Designing a minibinder against a bacterial Xaa-Pro aminopeptidase

The binder covers a broad surface of this Xaa-Pro aminopeptidase, running from a strand near the start of the target sequence to another near its end. Both strands offer backbone hydrogen bonds, and the helices and loops between them present a mixture of nonpolar and charged side chains. All structures and binding outcomes described here are computed predictions, and none comes from an experiment.

Target sequence: MERGNPLSLTTGFKGGLSSRTGFVIADESELPENQKDYLERVAKPYFAAVVSWLENIKTGMPGGELYDLVESVLPKAQYGWHLNPGHLSADEEWMSSPVYRHSEETLKSGMIMQIDIIPSVAGYTGVSAEESVALADAALQKKIQASYPELWARIAARREYIRNVLHINIADEVIPLANTVAYLRPFLLAKDKAFAVQ

Starting binder, 90 residues: RKIKLKKAKPEELKMYRLFYKLIFAASYILLTGKPLDLQEYLKDVLDDSDDDVMNIKEVTASKDGKTVTIILVNPTKDPNDPKTFTATLQ

This is the structural model for those sequences.
């Protein structure tokens, strides 16, 4: 492992898969000469799409509307993604996605959804901050609060961090399943610098 | 929306230190093929996690050299419910 190298890992704690990329560097000045604009060209546009996904997903929404949102924020022709930008997260038997072009399949309370946007920009290292979230309508949220108050307190704290520190207006029905949702450090040696909304 | 690279406060870093230190540790094992003393390397975050103290129970590398599994346990809260972290080179 050498300083300067890009790193891409699929990671997971029990209950979900996570993917993160990063450069083993401290700042932009250490980026490869052909990727000095990596943050502006690739990583920030990608993160903006993740933000839009988290801010707009809701129960009752047709999956095609979420597809169109990602397309509008991160144009497919320019950023080269080709997988459906979200899918149900199940055990090892995933393969279903309601989030495809023109899908009328509605997103439902109780679904566990994976953010799955994979940009491919020629000449650039990729970027990934993939996580699972649960969708829960108000009724399900009340049941969780009543049955599991300590778990709910941790969920609420995660949502407050995302809203107040990262400035992501995460949708009310999104339940972050891990502390790492929406957290991306593009430069692994810059341990105190992560993406946020301006 | 406009995205910036934000400098985090020290308290904010605690929430994510374990995750990113696990990413670094797994990367070292996978890319070098060398063992790492995970308990010592993660000491500053295992004793300082937001929820509780975590211990390393097991570290396993796959034979193809592409996957590392790290099992952590919270000895106080959930001694019989270990957490499995996996990392696979892409």
């Amino acid at each position: 492992m050498e300083r300067g190298n890009p790193l891409s890992l699929t990671t997971g704690f029990k209950g979900g898969l996570s993917s993160r990329t990063g450069f083993v560097i401290a700042d932009e000045s250490e980026l490869p000469e052909n990727q000095k604009d990596y943050l502006e060209r690739v990583a920030k546009p990608y993160f903006a799409a993740v933000v839009s996904w988290l801010e707009n997903i809701k129960t009752g929404m047709p999956g095609g509307e979420l597809y169109d949102l990602v397309e509008s924020v991160l144009p497919k022709a320019q950023y080269g993604w080709h997988l459906n930008p979200g899918h149900l997260s199940a055990d090892e038997e995933w393969m279903s996605s309601p989030v495809y072009r023109h899908s009328e399949e509605t997103l439902k309370s109780g679904m566990i959804m994976q953010i799955d946007i994979i940009p491919s920009v020629a000449g650039y290292t990729g970027v990934s901050a993939e996580e699972s979230v649960a969708l829960a309508d108000a009724a399900l949220q009340k049941k969780i609060q009543a049955s599991y108050p300590e778990l709910w307190a941790r969920i609420a704290a995660r949502r407050e961090y995302i809203r107040n520190v990262l400035h992501i207006n995460i949708a009310d029905e999104v339940i972050p399943l891990a502390n790492t949702v929406a957290y991306l450090r593009p430069f692994l040696l810059a341990k105190d610098k992560a993406f946020a909304v301006q | 929306r406009k995205i910036k690279l934000k400098k985090a406060k020290p308290e904010e870093l605690k929430m994510y230190r374990l995750f990113y230190k696990l990413i670094f540790a797994a990367s070292y094992i996978l890319l070098t093929g060398k063992p790492l003393d995970l308990q010592e390397y993660l000491k500053d975050v295992l004793d300082d996690s937001d929820d509780d103290v975590m211990n390393i129970k097991e570290v396993t590398a796959s034979k193809d050299g592409k996957t590392v599994t790290i099992i952590l346990v919270n000895p106080t809260k959930d001694p019989n419910d270990p957490k499995t972290f996996t990392a696979t080179l892409q």

In the starting model, the binder's first strand pairs with the target around Ala194 and Ala196, and its fourth strand pairs with target Thr10 and Gly12. Its first helix lies across target Tyr161, Thr180 and Tyr183. Each trial is compared with the reference, the best design so far, which is initially the starting binder.

1. R1H with T88K scores below the reference. Binder Arg1 forms a salt bridge with target Glu55, which a shorter, mostly neutral histidine is unlikely to match, and binder Thr88, a residue well suited to strands, shares a backbone hydrogen bond with target Thr10. The variant cannot be placed reliably on the target, so its contacts are unknown and either mutation could be responsible.

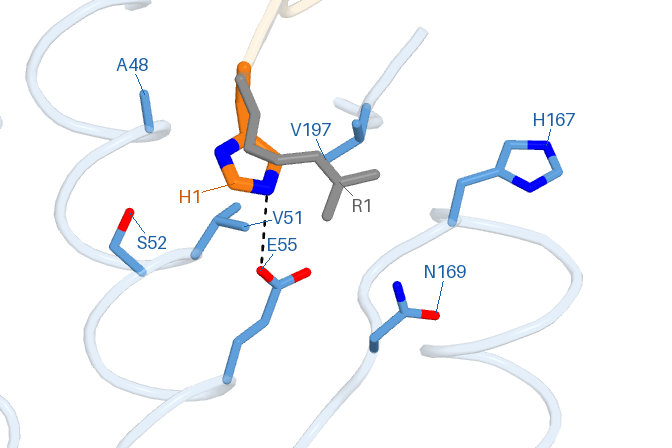
R1H near target Glu55 and Val197, with the old side chain in gray, the new one in orange and target residues in blue. Dashes in these pictures mark polar contacts in a single prediction; only those that persist from model to model count as bonds in the text.

2. A8R also scores below the reference. Binder Ala8, in the loop before the first helix, rests against target Asp192 and bonds to its backbone. An arginine might seem a natural partner for that aspartate, but the variant's binding geometry is uncertain. The nonpolar target residues Val165 and Leu166 are also nearby and may be poor neighbors for a charge.

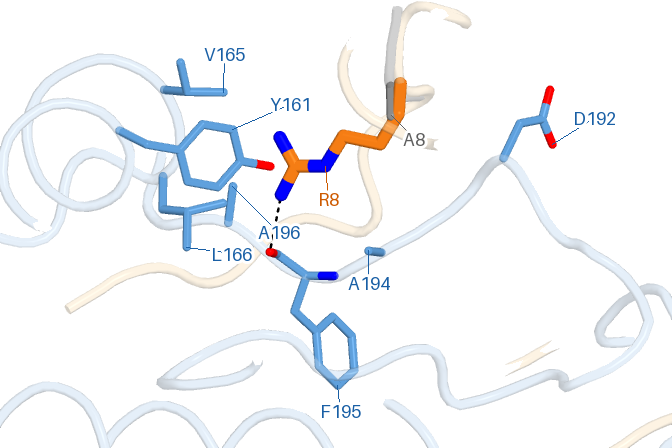
A8R beside target Val165, Leu166 and Asp192.

3. With L89F, the design scores below the reference. Binder Leu89, on the fourth strand, only grazes target Ser8 and Leu9. A rigid ring might disturb the strand or the binder's own packing, but without a trustworthy model of the new complex, the contacts cannot settle the cause.

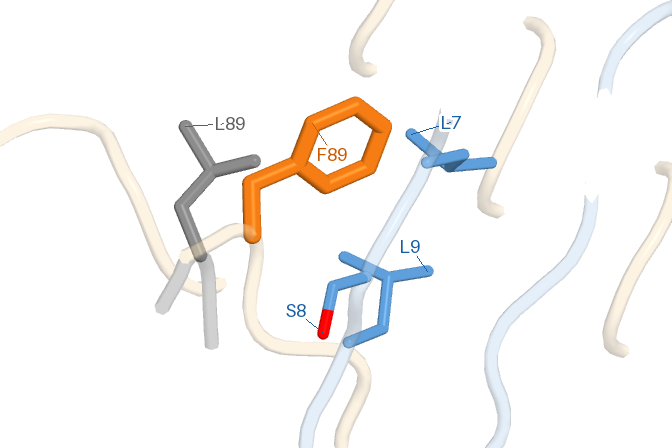
L89F, overlaid on the earlier design's pose, with target Leu7, Ser8 and Leu9.

4. The mutation L30V scores below the reference, which remains the starting binder. Binder Leu30, on the first helix, has only glancing contact with target Leu9, and the valine variant has no dependable placement. So little contact hardly explains the loss, though valine's lower preference for helices may contribute.

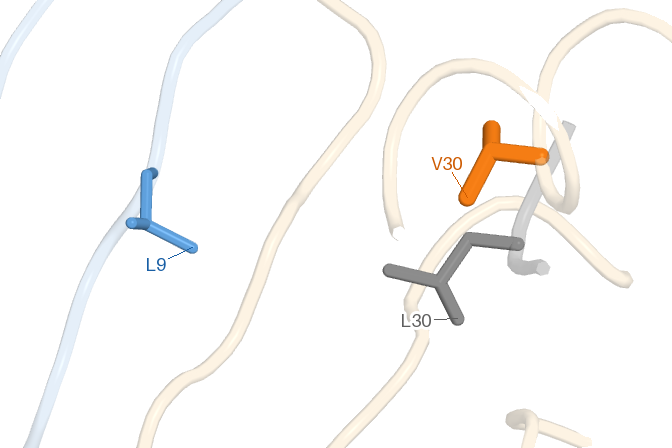
L30V next to target Leu9.

5. Together, A8F and S27L score far above the reference, and both are carried forward. Binder Phe8 keeps alanine's backbone bond to target Asp192 and extends to target Val165, Leu166 and Ala194. On the helix, binder Leu27 retains serine's contact with target Leu7 and adds target Val24. Each mutation covers more nonpolar surface, a likely source of the gain, although their shares cannot be separated.

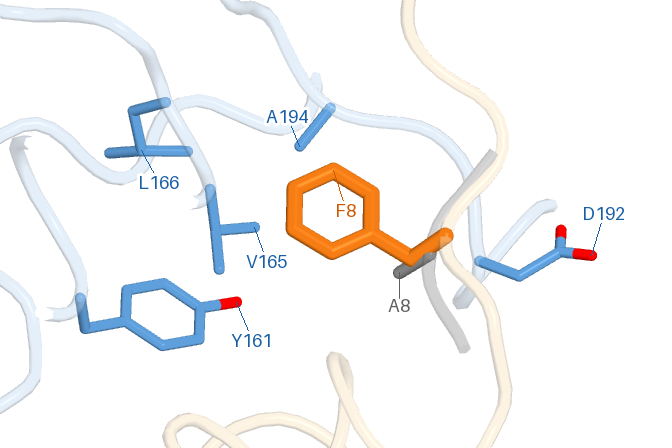
A8F among target Val165, Leu166, Asp192 and Ala194.

6. L5R combined with M15N scores below the new reference. Binder Leu5, on the first strand, nestles against target Pro186, Phe187 and Phe195. Arginine keeps these neighbors but brings its positive charge close to target Lys193. On the helix, binder Met15 spans target Arg158, Tyr161 and Asn179, whereas asparagine reaches only the last. Charge repulsion and lost packing are both plausible costs.

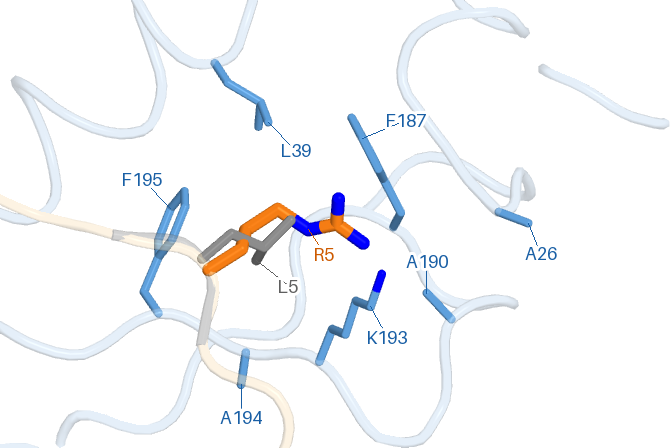
L5R with target Leu39, Phe187, Lys193 and Phe195.

7. The pair K4E and E12A scores below the reference. Binder Glu4 preserves lysine's backbone bond to target Ala196 and gains a salt bridge with target Lys44. However, trimming binder Glu12 to alanine removes a helix contact with target Val165, and binder Phe8 loses its packing against target Leu166 and Asp192. Looser packing here may outweigh the added charge pair.

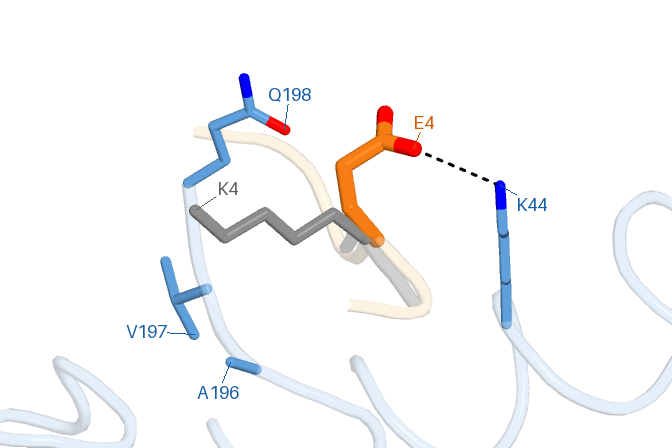
K4E with target Lys44, Ala196 and Gln198.

8. I23V with T76S scores about level with the reference, and neither is kept. Binder Ile23 leans from the helix onto target Leu9, which the smaller valine only brushes. Binder loop position 76 has no persistent target contact as either threonine or serine. A little less bulk at position 23 appears to be tolerated.

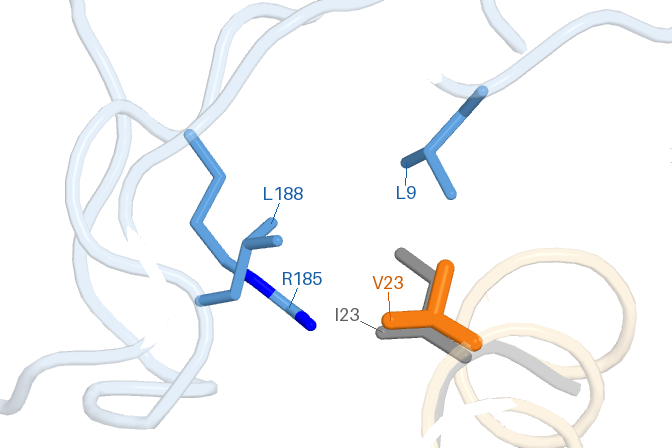
I23V near target Leu9, Arg185 and Leu188.

9. A variant carrying M15W and L30I scores below the reference. Binder Trp15 covers the same target residues as methionine and adds Ala157, but the backbone hydrogen bond to target Asn179 disappears. Binder Ile30 sits more firmly against target Met1 than leucine does. Broader contact is therefore no guarantee of improvement: the large ring may shift the helix, or the beta-branched isoleucine may suit it poorly, as suspected for valine at that position.

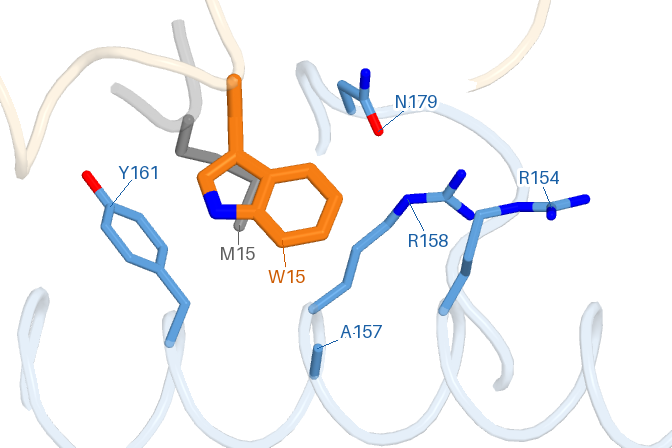
M15W with target Ala157, Arg158, Tyr161 and Asn179.

10. F19Y and F24E together score above the reference and become part of it. Binder Phe24 has no lasting target contact, whereas glutamate at this helix position forms salt bridges with target Arg185 and Lys191. Binder Tyr19 keeps phenylalanine's contacts with target Thr180 and Tyr183 but leaves target Arg20. Matching an acid to the basic patch is the more evident explanation, although neither mutation is tested alone.

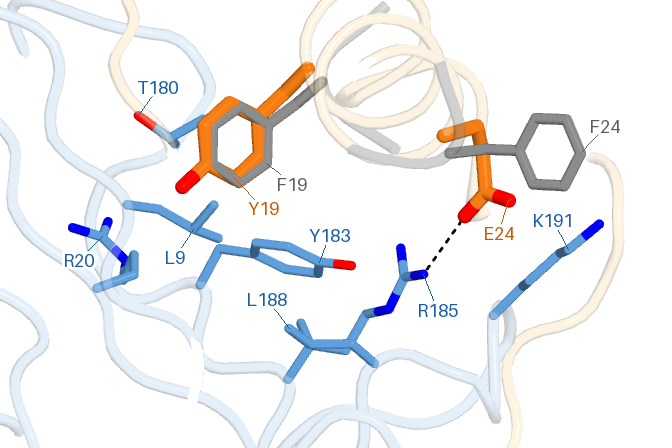
F19Y and F24E with target Thr180, Tyr183, Arg185 and Lys191.

11. On its own, Y19L scores below the reference. Binder Leu19 still meets target Thr180 and Tyr183, so the local partners do not explain the drop. Elsewhere, binder Asp81 loses its hydrogen bond to the backbone of target Lys14. A flat aromatic ring may seat the helix better than leucine does.

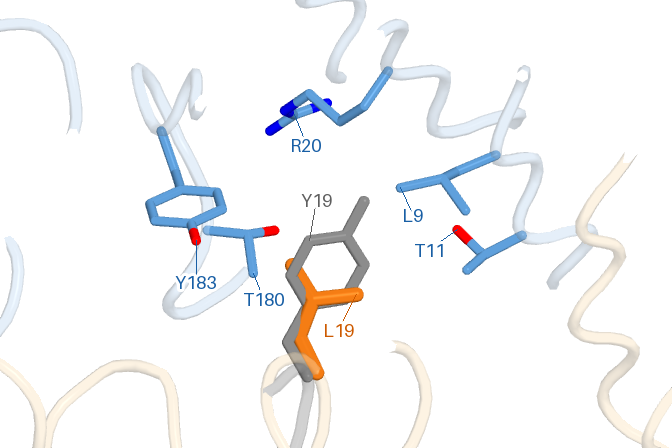
Y19L near target Arg20, Thr180 and Tyr183.

12. Y20I scores above the reference and is carried forward. Binder Tyr20 lies against target Tyr183, Arg185 and Lys191, with hydrogen bonds to Tyr183 and the Lys191 backbone. Isoleucine keeps only the packing against Lys191, and binder Glu24 also loses its salt bridge to target Arg185. These losses do not account for an improvement. Perhaps tyrosine crowds the site, or its hydrogen bonds fail to repay the cost of removing water from its hydroxyl.

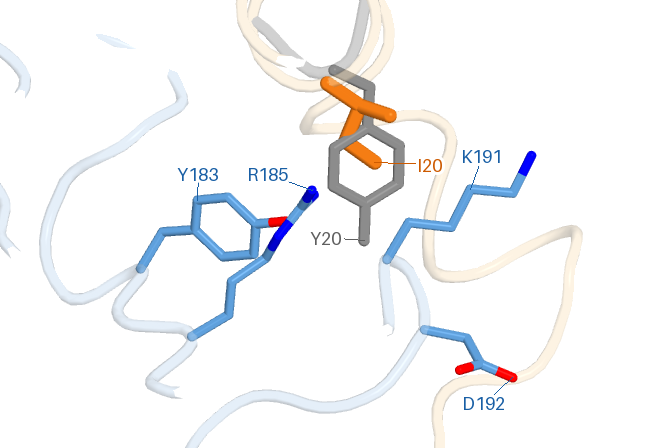
Y20I with target Tyr183, Arg185 and Lys191.

13. R1L leaves the design scoring about the same as the reference, so arginine stays. Binder Arg1 has a salt bridge to target Glu55 and a hydrogen bond to the backbone of target His167. Leucine exchanges these for contact with target Ala48 and Val51, while remaining against target Val197. The polar and nonpolar arrangements seem to be of similar value.

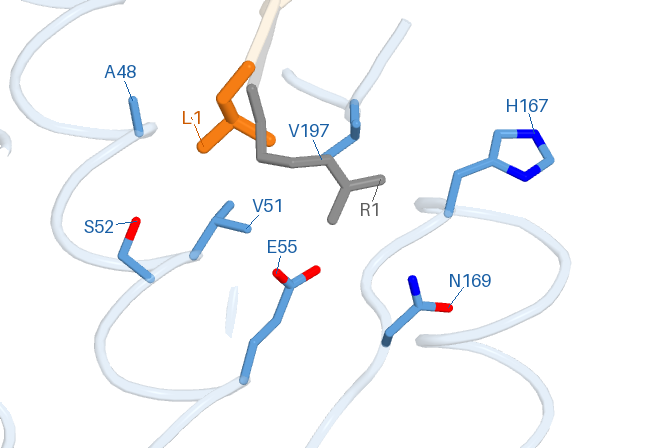
R1L among target Ala48, Val51, Glu55, His167 and Val197.

14. K6I plus Y16V scores on a par with the reference and is not retained. Binder Ile6 loses lysine's contact with target Ala196 but keeps the backbone bond to target Ala194. Replacing binder Tyr16 with valine gives up target Tyr161 and Asn179, keeps Tyr183 and adds Thr180. New contacts elsewhere, including binder Ile20 against target Tyr183, may compensate.

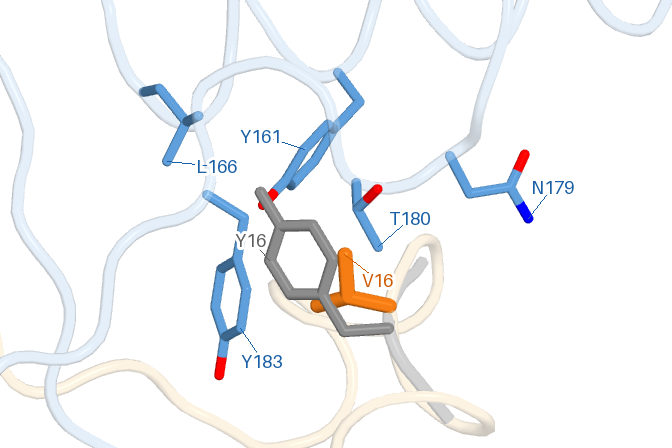
Y16V with target Tyr161, Asn179, Thr180 and Tyr183.

15. With F8L and I23Y, the design scores below the reference. Binder Leu8 still bonds to the backbone of target Asp192 but lacks phenylalanine's reach to target Val165, Leu166 and Ala194. Binder Tyr23 keeps isoleucine's contact with target Leu9 and adds target Tyr183 and Arg185, while binder Tyr19 parts from Tyr183. Uncovering the nonpolar patch is a likely cost, consistent with trial 5, though crowding by the new tyrosine may also matter.

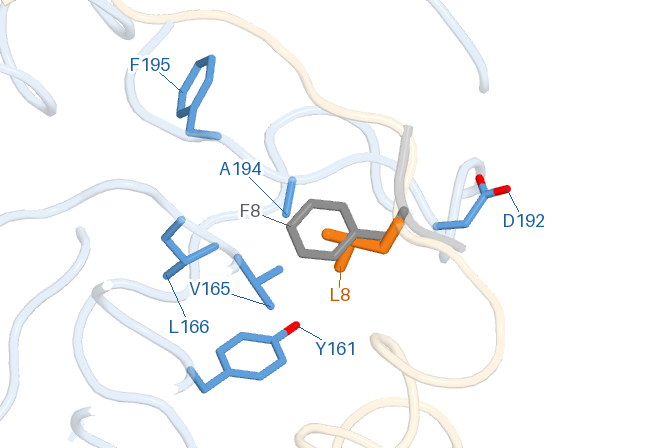
F8L beside target Val165, Leu166, Asp192 and Ala194.

16. K4W with K83H scores roughly even with the reference, which is unchanged. Binder Trp4 keeps lysine's backbone bond to target Ala196 and adds contact with target Val197. Binder His83 settles against target Phe13, which lysine only skims. Meanwhile, binder Lys2 and Ile3 lose their packing against target Gln198 and Val197, respectively, so gains and losses may cancel.

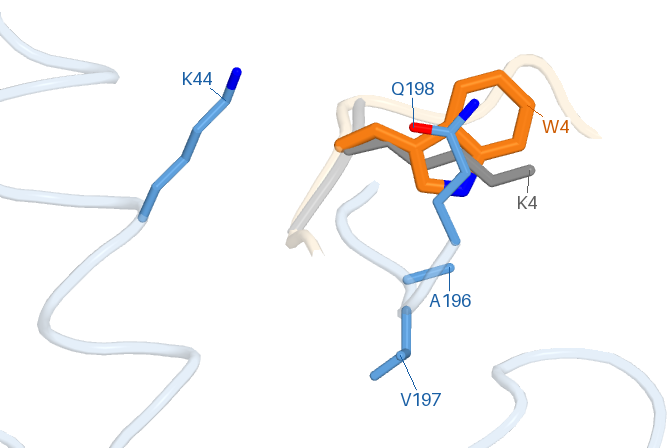
K4W with target Ala196, Val197 and Gln198.

The best design overall is the one from trial 12. It carries A8F, F19Y, Y20I, F24E and S27L, scores far above the starting binder, and has a confidently predicted interface.

Final binder: RKIKLKKFKPEELKMYRLYIKLIEAALYILLTGKPLDLQEYLKDVLDDSDDDVMNIKEVTASKDGKTVTIILVNPTKDPNDPKTFTATLQ

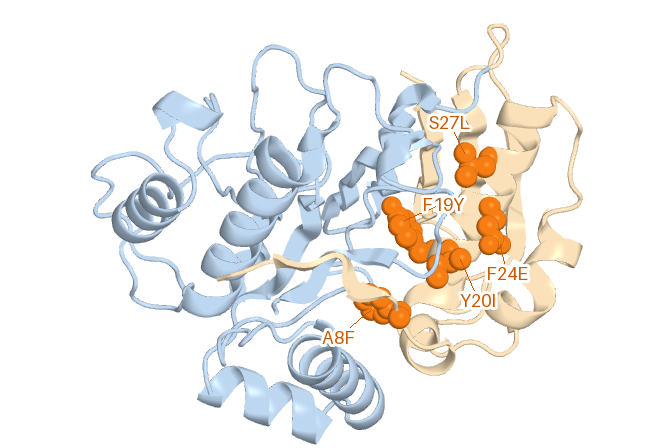
The whole final complex, with the target in pale blue, the binder in pale orange and side chains that differ from the start as orange spheres.

The predictions favor a binder that pairs its backbone with both target strands and covers the nonpolar patches between them. Binder positions 2, 4, 6 and 8 bond along the target from Gln198 back to Asp192, and positions 84, 86, 88 and 90 do so from Gly12 back to Pro6. Binder Ile3 and Leu5 supply nonpolar side chains around target Phe195. The largest gain comes jointly from an aromatic ring at binder position 8, facing target Val165 and Leu166, and a leucine at 27, facing target Val24.

Along the binder helix, the favored combination is glutamate at 12, methionine at 15, tyrosine rather than leucine at 19, isoleucine rather than tyrosine at 20, and an acid at 24 opposite target Lys191. Binder positions 1, 4, 6, 16 and 83 appear more permissive.

The predictions argue against arginine at binder position 8, valine at 30 and phenylalanine at 89. Paired mutations also suggest, less firmly, avoiding a positive charge at binder position 5, beside target Lys193, and a much shorter or bulkier side chain at 15. On this surface, an added contact seems to help predicted binding only when the side chain also suits the space and charge around it.